# Nanobody mutations against a Paralysiella transferrin-binding protein-like target

A glutamate stands out from the strands of this site, offering hydrogen bonds beside a patch of isoleucine, valine and glycine. It belongs to the target, a transferrin-binding protein-like solute binding protein from Paralysiella testudinis, of which this sequence may be one domain.

Target: MSYARYGVVKVDGNPIVFAQGNLSTDTPTTGKATYEGLSVHVAGSAAPITGDSRFDVDFGAKKLIGVVGVAGGGIELSADITGNTFSGTHQISGVQTQGAFYGPQAAELSGTYSNKAANYNGAFGAVKQP

Starting nanobody: QVQLQESGGGLVQAGGSLRLSCAASGTTGDVIYDGWYRQAPGKQREWVAGIFSRGIIFYADFVKGRFTISRDNAKNTVFLQMNSLKPEDTAVYYCNRQTSDNFGKYAPWGKGTQVTVSS

The two are predicted to dock like this:
Amino acid sequence: MSYARYGVVKVDGNPIVFAQGNLSTDTPTTGKATYEGLSVHVAGSAAPITGDSRFDVDFGAKKLIGVVGVAGGGIELSADITGNTFSGTHQISGVQTQGAFYGPQAAELSGTYSNKAANYNGAFGAVKQP
Amino acid sequence: QVQLQESGGGLVQAGGSLRLSCAASGTTGDVIYDGWYRQAPGKQREWVAGIFSRGIIFYADFVKGRFTISRDNAKNTVFLQMNSLKPEDTAVYYCNRQTSDNFGKYAPWGKGTQVTVSS
Repeated sequence: MSYARYGVVKVDGNPIVFAQGNLSTDTPTTGKATYEGLSVHVAGSAAPITGDSRFDVDFGAKKLIGVVGVAGGGIELSADITGNTFSGTHQISGVQTQGAFYGPQAAELSGTYSNKAANYNGAFGAVKQP
Repeated sequence: QVQLQESGGGLVQAGGSLRLSCAASGTTGDVIYDGWYRQAPGKQREWVAGIFSRGIIFYADFVKGRFTISRDNAKNTVFLQMNSLKPEDTAVYYCNRQTSDNFGKYAPWGKGTQVTVSS
């Protein structure tokens, strides 16, 4: 990724997930795109696990759906788009997602997710596919 | 508007197999994502597996290796092959489809199909 970075850091021994970068200033307001990338998952005090990620974005409808991979499994994510950011709570699992688009024309997306009831969180980053 | 009809459930002994079908009639727009979900008595519905339009597949951690999702686009049908079934797989199974026309929202849920796994 060229515009965003994501991951996990330890703060006082606690894992903290993050996503950051050069925010998109020209995020599309129409059209659709697909994004593919990676993720990192933290469950309780366990070591972080890396996985893949896939997102479908409809800029006209201002909605995003995705799945992040976890040890050969996955977690469904959903969010609403506001400007160059997105956030949402998944209707079934209650997992919360938040993030942003980065680079020109939303070239990249990155964000974090959390589920307090299930005691996990993670981060993801993905690149727009042609 | 998409209408979902699940079938193929039944009573099976532990270790057995079932193949669920989901007929997704009335699909309008482009198909983006199909998912399988389940709900056991007294529990919340949970995601089981998903398949994207390009064929990228994800599974929930608890079903990895035992279940296989697939799709027949010509018949507007999605399948869940369930092998090595366990009593904890007992639930009503539902499918749901997201298209360009209902993106970001679940289509109206079908009645589901009951899977009962005896020990």

All structures here are computed, as is every verdict on whether a mutation strengthens, weakens or maintains binding. Numbering runs sequentially along each chain and follows no antibody scheme.

The glutamate is target E76, which initially accepts hydrogen bonds from binder Y33, Y37, W47 and Y106. Each step mutates the binder, starting from the working design (the best so far), and is compared with it.

## Step 1: F103Y

F103Y is predicted to impair binding severely. Binder F103, in CDR3, lies across target D56 to D58 and K63 to I65. The tyrosine variant has no reliable pose, so a poor fit for the added hydroxyl is only a guess. The starting design stays.

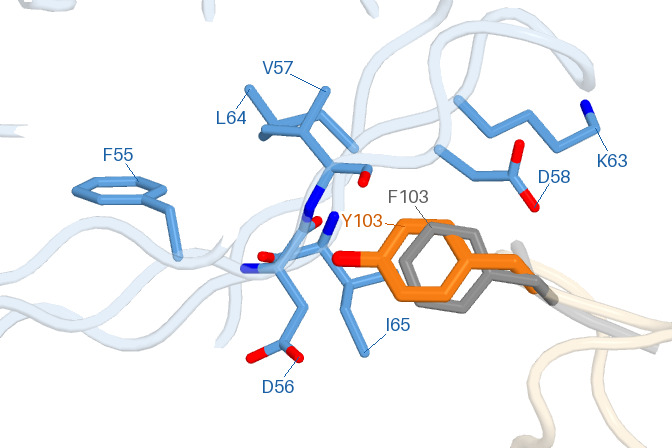
F103Y, overlaid on the earlier pose near target D56, K63 and I65, with the old side chain gray, the new one orange and the target blue. These views use one predicted model apiece and draw its polar contacts as dashes; a bond that most other predictions lack is treated as absent in the text.

## Step 2: I57T/Y106S

I57T/Y106S is a better predicted binder and becomes the working design. Binder Y106 hydrogen-bonds to target E76 and H90, whereas serine only brushes target Q91 and I92. In CDR2, threonine grazes target R54, where isoleucine had no consistent contact.

The pose shifts, bringing binder F52 against target I65 and binder A60 against target G73. Removing the bulky ring may permit better seating, though neither mutation is tested alone.

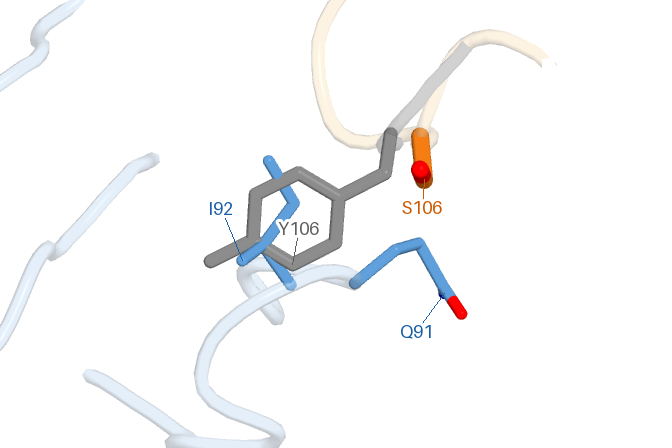
Y106S beside target Q91 and I92, with the old binder overlaid on the new pose.

## Step 3: I56S

I56S comes out ahead in the prediction and is kept. This CDR2 isoleucine rests on target T34, while serine lightly touches target T34, R54 and D56. A small hydroxyl-bearing side chain plausibly suits these polar neighbors better than a branched hydrocarbon.

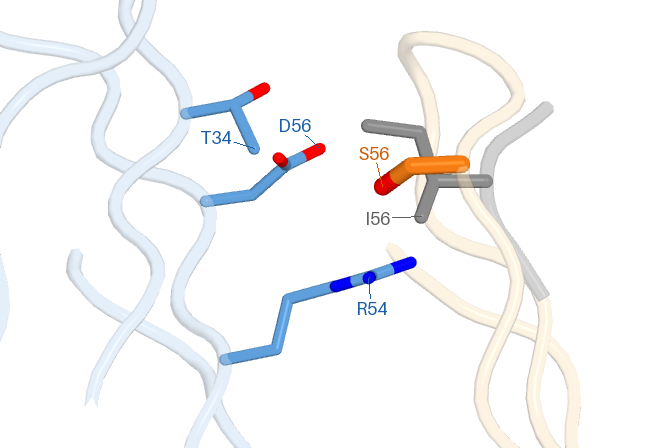
I56S with target T34, R54 and D56.

## Step 4: Q98Y/K105R

Q98Y/K105R is a much poorer predicted binder and is dropped. In CDR3, Q98 contacts target I65 and K105 contacts target Q91. Either larger replacement could crowd the loop, but no dependable pose shows this.

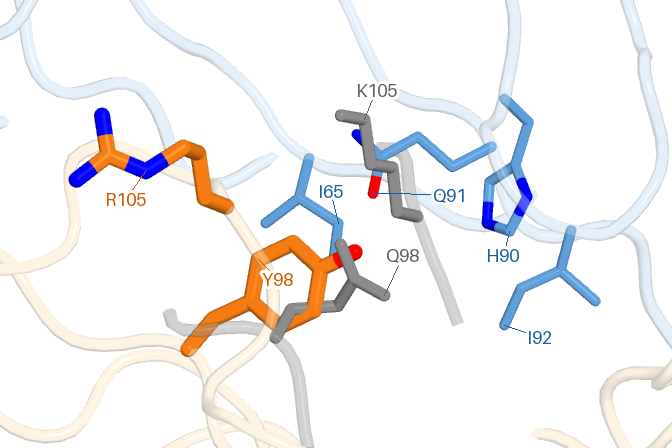
Q98Y/K105R near target I65, H90, Q91 and I92.

## Step 5: I32F/F103Y

With I32F/F103Y, the design falls far behind in the prediction and is not kept. CDR1 position 32 trades target I65 for D58 and K63. Binder F103, by now against target K63, S78 and A79, gives way to a tyrosine that hydrogen-bonds to the backbone of target L64 and I65. These bonds may not repay the altered packing, consistent with step 1.

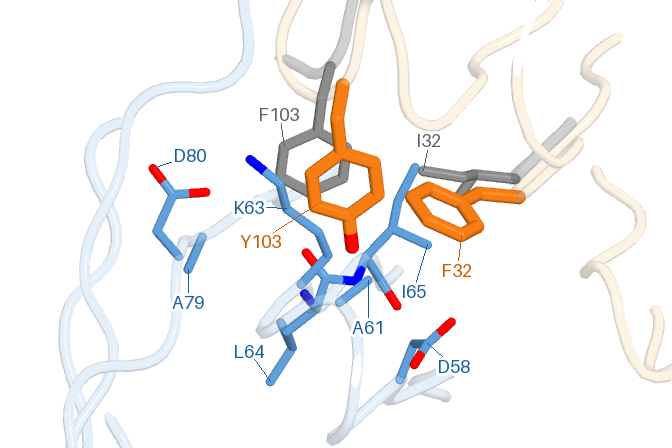
I32F/F103Y among target D58, K63, L64 and I65.

## Step 6: F52K/S53Y/F58S/S100W

F52K/S53Y/F58S/S100W is predicted to impair binding greatly and is discarded. CDR2 loses F52, which covers target R54, D56, I65 and G66, and F58, which covers target D52 to R54, V67 and V68. Two lightly engaged serines also become bulky. Lost ring packing is a possible cause, but the pose is uncertain.

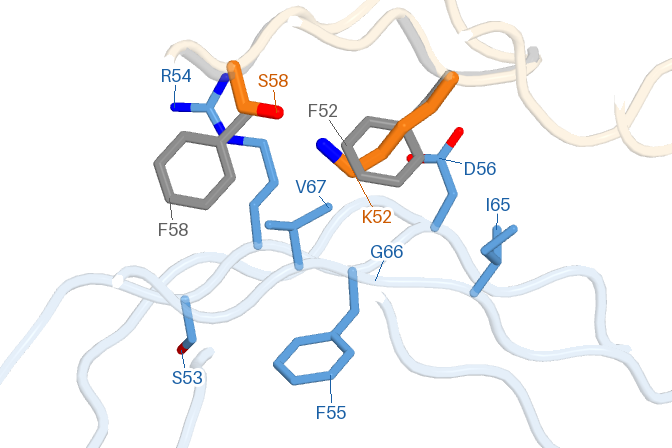
F52K and F58S, overlaid on the earlier pose near target R54, D56, I65 and V67.

## Step 7: F52Y/S53H/N96D/G104H

F52Y/S53H/N96D/G104H comes out far behind in the prediction and is set aside. Binder N96 sits against hydrophobic target I92, an unpromising neighbor for a charge. Binder G104 forms a backbone hydrogen bond with target Q91, which a side chain might disturb. With no trustworthy pose, the CDR2 mutations remain suspects too.

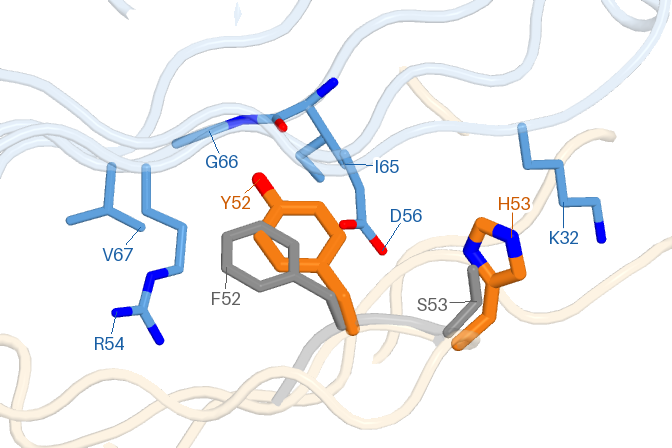
F52Y and S53H, overlaid on the earlier pose near target K32, R54, D56 and I65.

## Step 8: I32W/F52K/S56E/F58Y

I32W/F52K/S56E/F58Y makes a far poorer predicted binder and is not retained. Lysine again replaces the binder's F52 ring, tryptophan adds bulk by target I65, and glutamate brings like charge toward target D56. The variant cannot be placed with confidence, leaving the cause open.

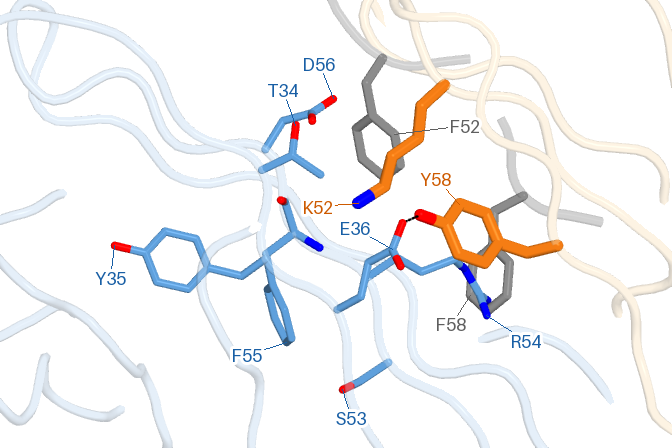
F52K and F58Y near target T34, R54 and D56.

## Step 9: F103R/G104I

F103R/G104I is predicted to impair binding sharply and is dropped. Arginine keeps none of phenylalanine's contacts with target K63, S78 and A79, perhaps because it shares the lysine's charge. Isoleucine merely grazes target Q91, losing glycine's backbone bond, and binder K105 also leaves that residue.

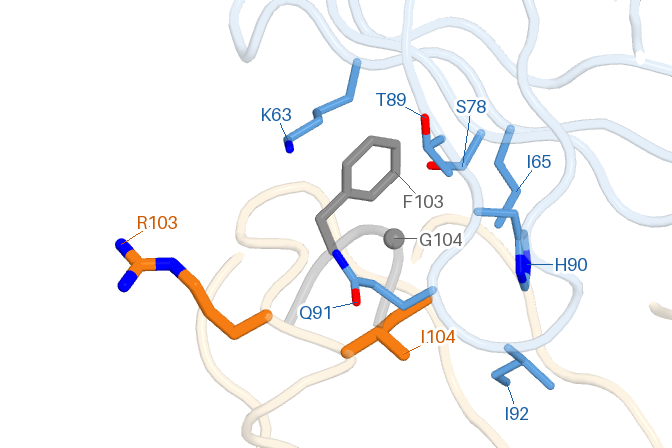
F103R/G104I near target K63, S78 and Q91.

## Step 10: A107G

A107G leaves predicted binding about the same, so the working design stands. Neither residue at this CDR3 position consistently touches the target, although neighboring binder S106 now settles against target Q91.

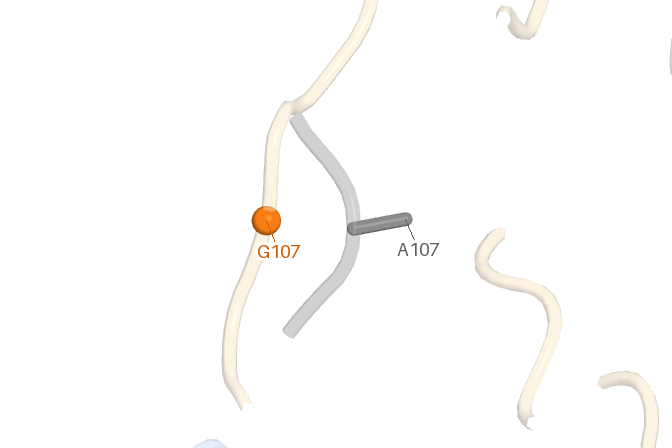
A107G, with no target residue close enough to draw.

## Step 11: S53E/R54N/S100W/G104L

S53E/R54N/S100W/G104L lands far behind in the prediction and is discarded. Binder R54 hydrogen-bonds to target T34 and D56, while binder S53 and S100 skim target D56 and K63, respectively. No credible pose emerges. An acid beside target D56, or disruption of binder G104's backbone bond, could contribute.

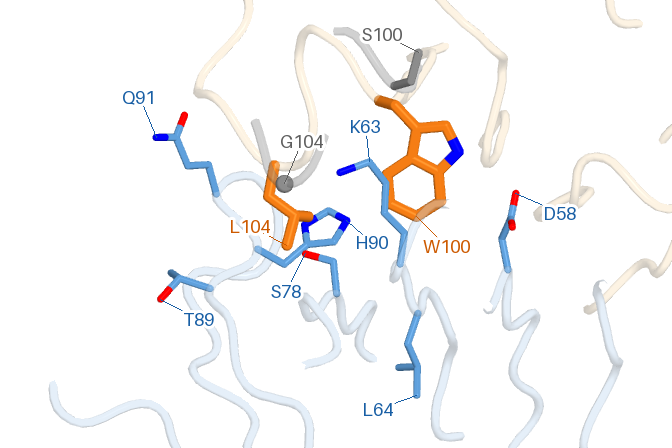
S100W and G104L, overlaid on the earlier pose near target K63, S78 and Q91.

## Step 12: G29S/R54G/F58T/A107G

G29S/R54G/F58T/A107G is predicted to improve binding, and all four mutations enter the working design. Glycine gives up binder R54's contacts with target K32 to T34 and D56. Threonine replaces F58's broad coverage with a light touch on target R54 and V67. Positions 29 and 107 stay clear of the target.

The contacts do not explain the gain. A107G was neutral alone, and the others are not isolated, but the large side chains at binder 54 and 58 appear dispensable.

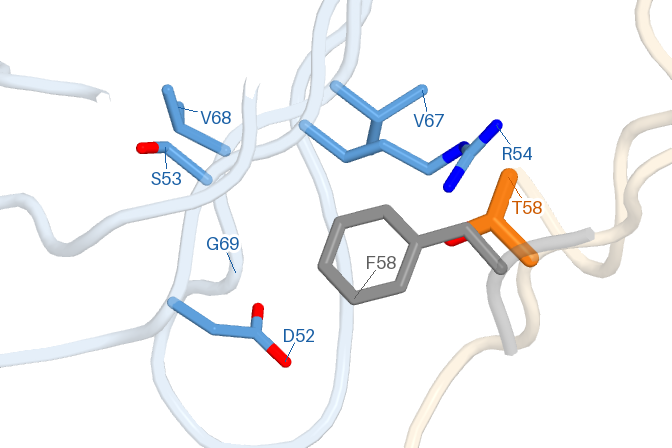
F58T beside target D52, R54 and V67.

## Step 13: F52N/T58Y/G104M/S106D

F52N/T58Y/G104M/S106D is a much poorer predicted binder and is not kept. The new asparagine and tyrosine hydrogen-bond to target D56, but position 52 loses target I65 and G66. Methionine reaches target S78, A79 and G88, while positions 104 and 106 both lose their hydrogen bonds to target Q91. The new contacts seem a poor exchange.

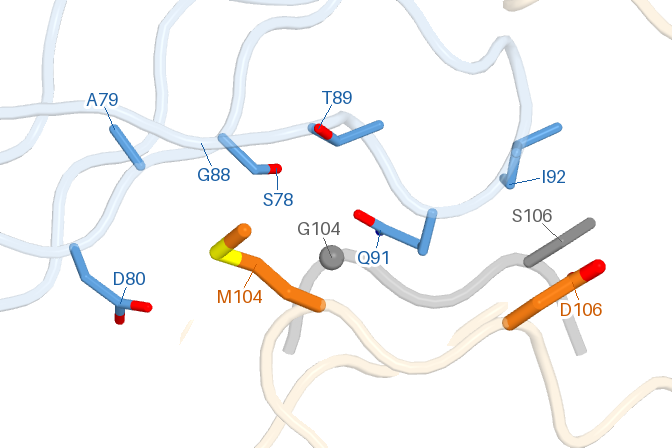
G104M and S106D near target S78, A79, G88 and Q91.

## Step 14: Y33F/S53H/N96Y/F103L

Y33F/S53H/N96Y/F103L comes out far behind in the prediction and is dropped. Y33F removes the hydroxyl that bonds to target E76, F103L removes the ring against target K63, I65, S78 and A79, and the other mutations add bulk. Without a reliable pose, their effects cannot be separated.

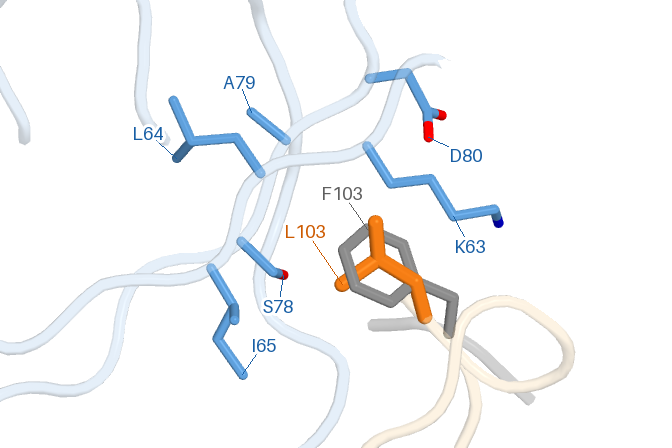
F103L among target K63, I65, S78 and A79.

## Step 15: S29D/F52D/K105R/S106F

S29D/F52D/K105R/S106F is predicted to impair binding heavily and is set aside. An acid replaces the ring beside target D56 and I65, possibly adding repulsion as packing is lost. Both binder 105 and 106, which touch target Q91, grow larger. The model finds no convincing pose.

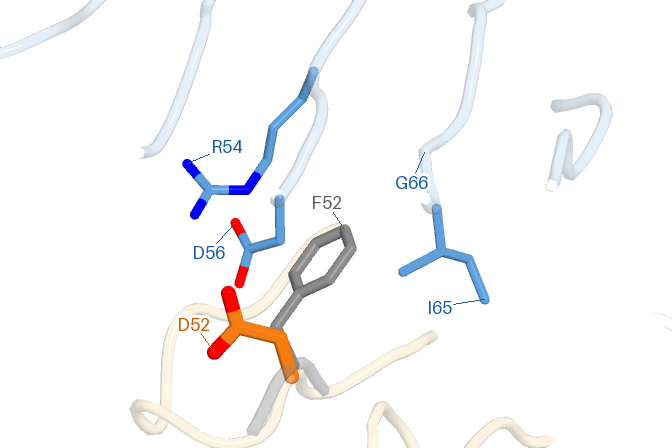
F52D, overlaid on the earlier pose near target R54, D56, I65 and G66.

## Step 16: F52G/N96D/F103L/G104R

F52G/N96D/F103L/G104R yields a far poorer predicted binder and is discarded. It removes both rings flanking target I65 and introduces charges where the binder meets target Q91 and I92. Any of these might explain why no firm pose appears.

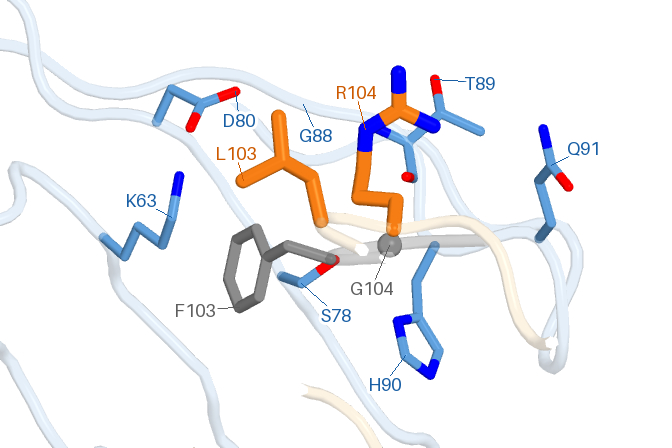
F103L and G104R, overlaid on the earlier pose near target K63, S78 and Q91.

## Step 17: Y33T/F52R/T58G/S106Y

Y33T/F52R/T58G/S106Y finishes far behind in the prediction and is not adopted. Arginine forms a salt bridge with target D56 but approaches like-charged target R54 and loses target I65. Positions 33 and 58 lose contact altogether.

The restored binder Y106 bonds to target E76, but the pose shifts, and binder 33 and W47 no longer do so. The original bonds may matter more than their replacement.

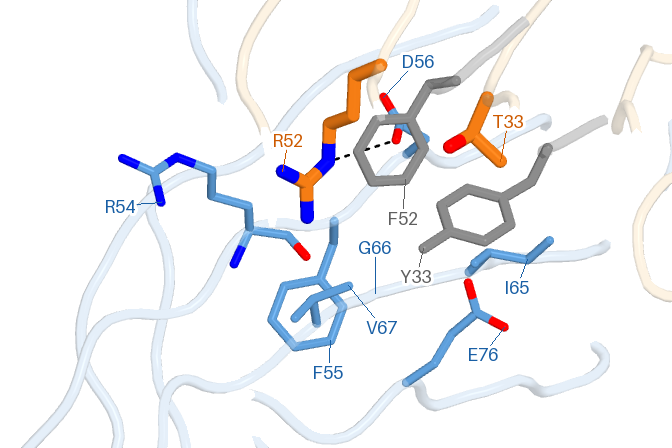
Y33T and F52R near target R54, D56, I65 and E76.

## Step 18: G104N

G104N alone is predicted to impair binding severely and is dropped. Asparagine hydrogen-bonds to target S78 and D80, but the backbone bond to target Q91 disappears, as does the packing of binder K105 and S106 against it. Glycine probably allows a close approach that a side chain prevents, which fits every replacement tried here.

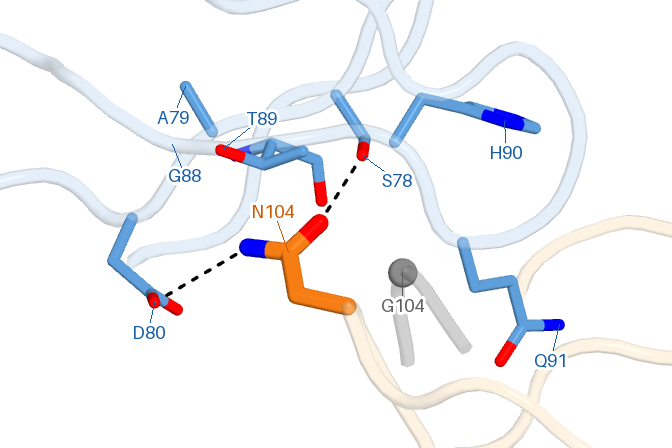
G104N near target S78, D80 and Q91.

## The final design

The best design comes from step 12 and carries G29S/R54G/I56S/I57T/F58T/Y106S/A107G. It is a far better predicted binder than the start, with a confidently modelled interface.

Final nanobody: QVQLQESGGGLVQAGGSLRLSCAASGTTSDVIYDGWYRQAPGKQREWVAGIFSGGSTTYADFVKGRFTISRDNAKNTVFLQMNSLKPEDTAVYYCNRQTSDNFGKSGPWGKGTQVTVSS

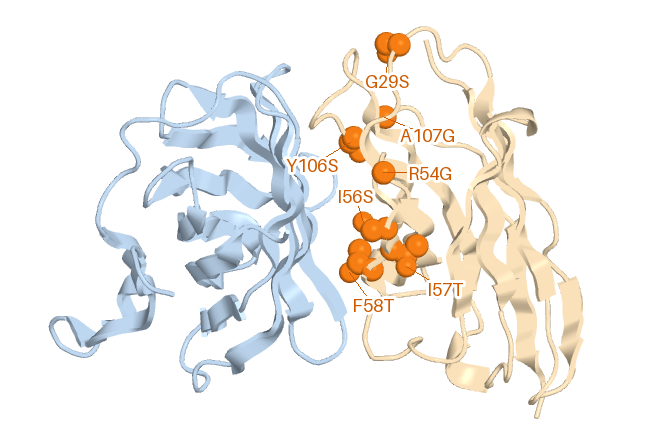
The final complex, with the target pale blue, the binder pale orange and side chains that differ from the start as orange spheres.

## What the predictions favor

The predictions favor aromatic hydrogen-bond donors around target E76, supplied by binder Y33, Y37 and W47, and phenylalanines at binder 52 and 103 flanking target I65. Binder Y37, N96 and W109 cover target I92, and the backbone of binder D61 and F62 bonds to target G72. Of these binder positions, only 103 is mutated alone, so the others' roles rest on contacts and combined mutations.

Along target Q91, the predictions favor glycine at binder 104, with serine at 106 completing the contact. Small residues suit binder 54 and 56 to 58, with the clearest evidence for S56, which ends up hydrogen-bonded to target R54.

The changes to avoid are a side chain at binder 104, tyrosine at 103 and, less certainly, any replacement of F52. New hydrogen bonds or salt bridges bring no predicted gain in the variants that also lose ring packing on target I65 or the backbone bond to target Q91.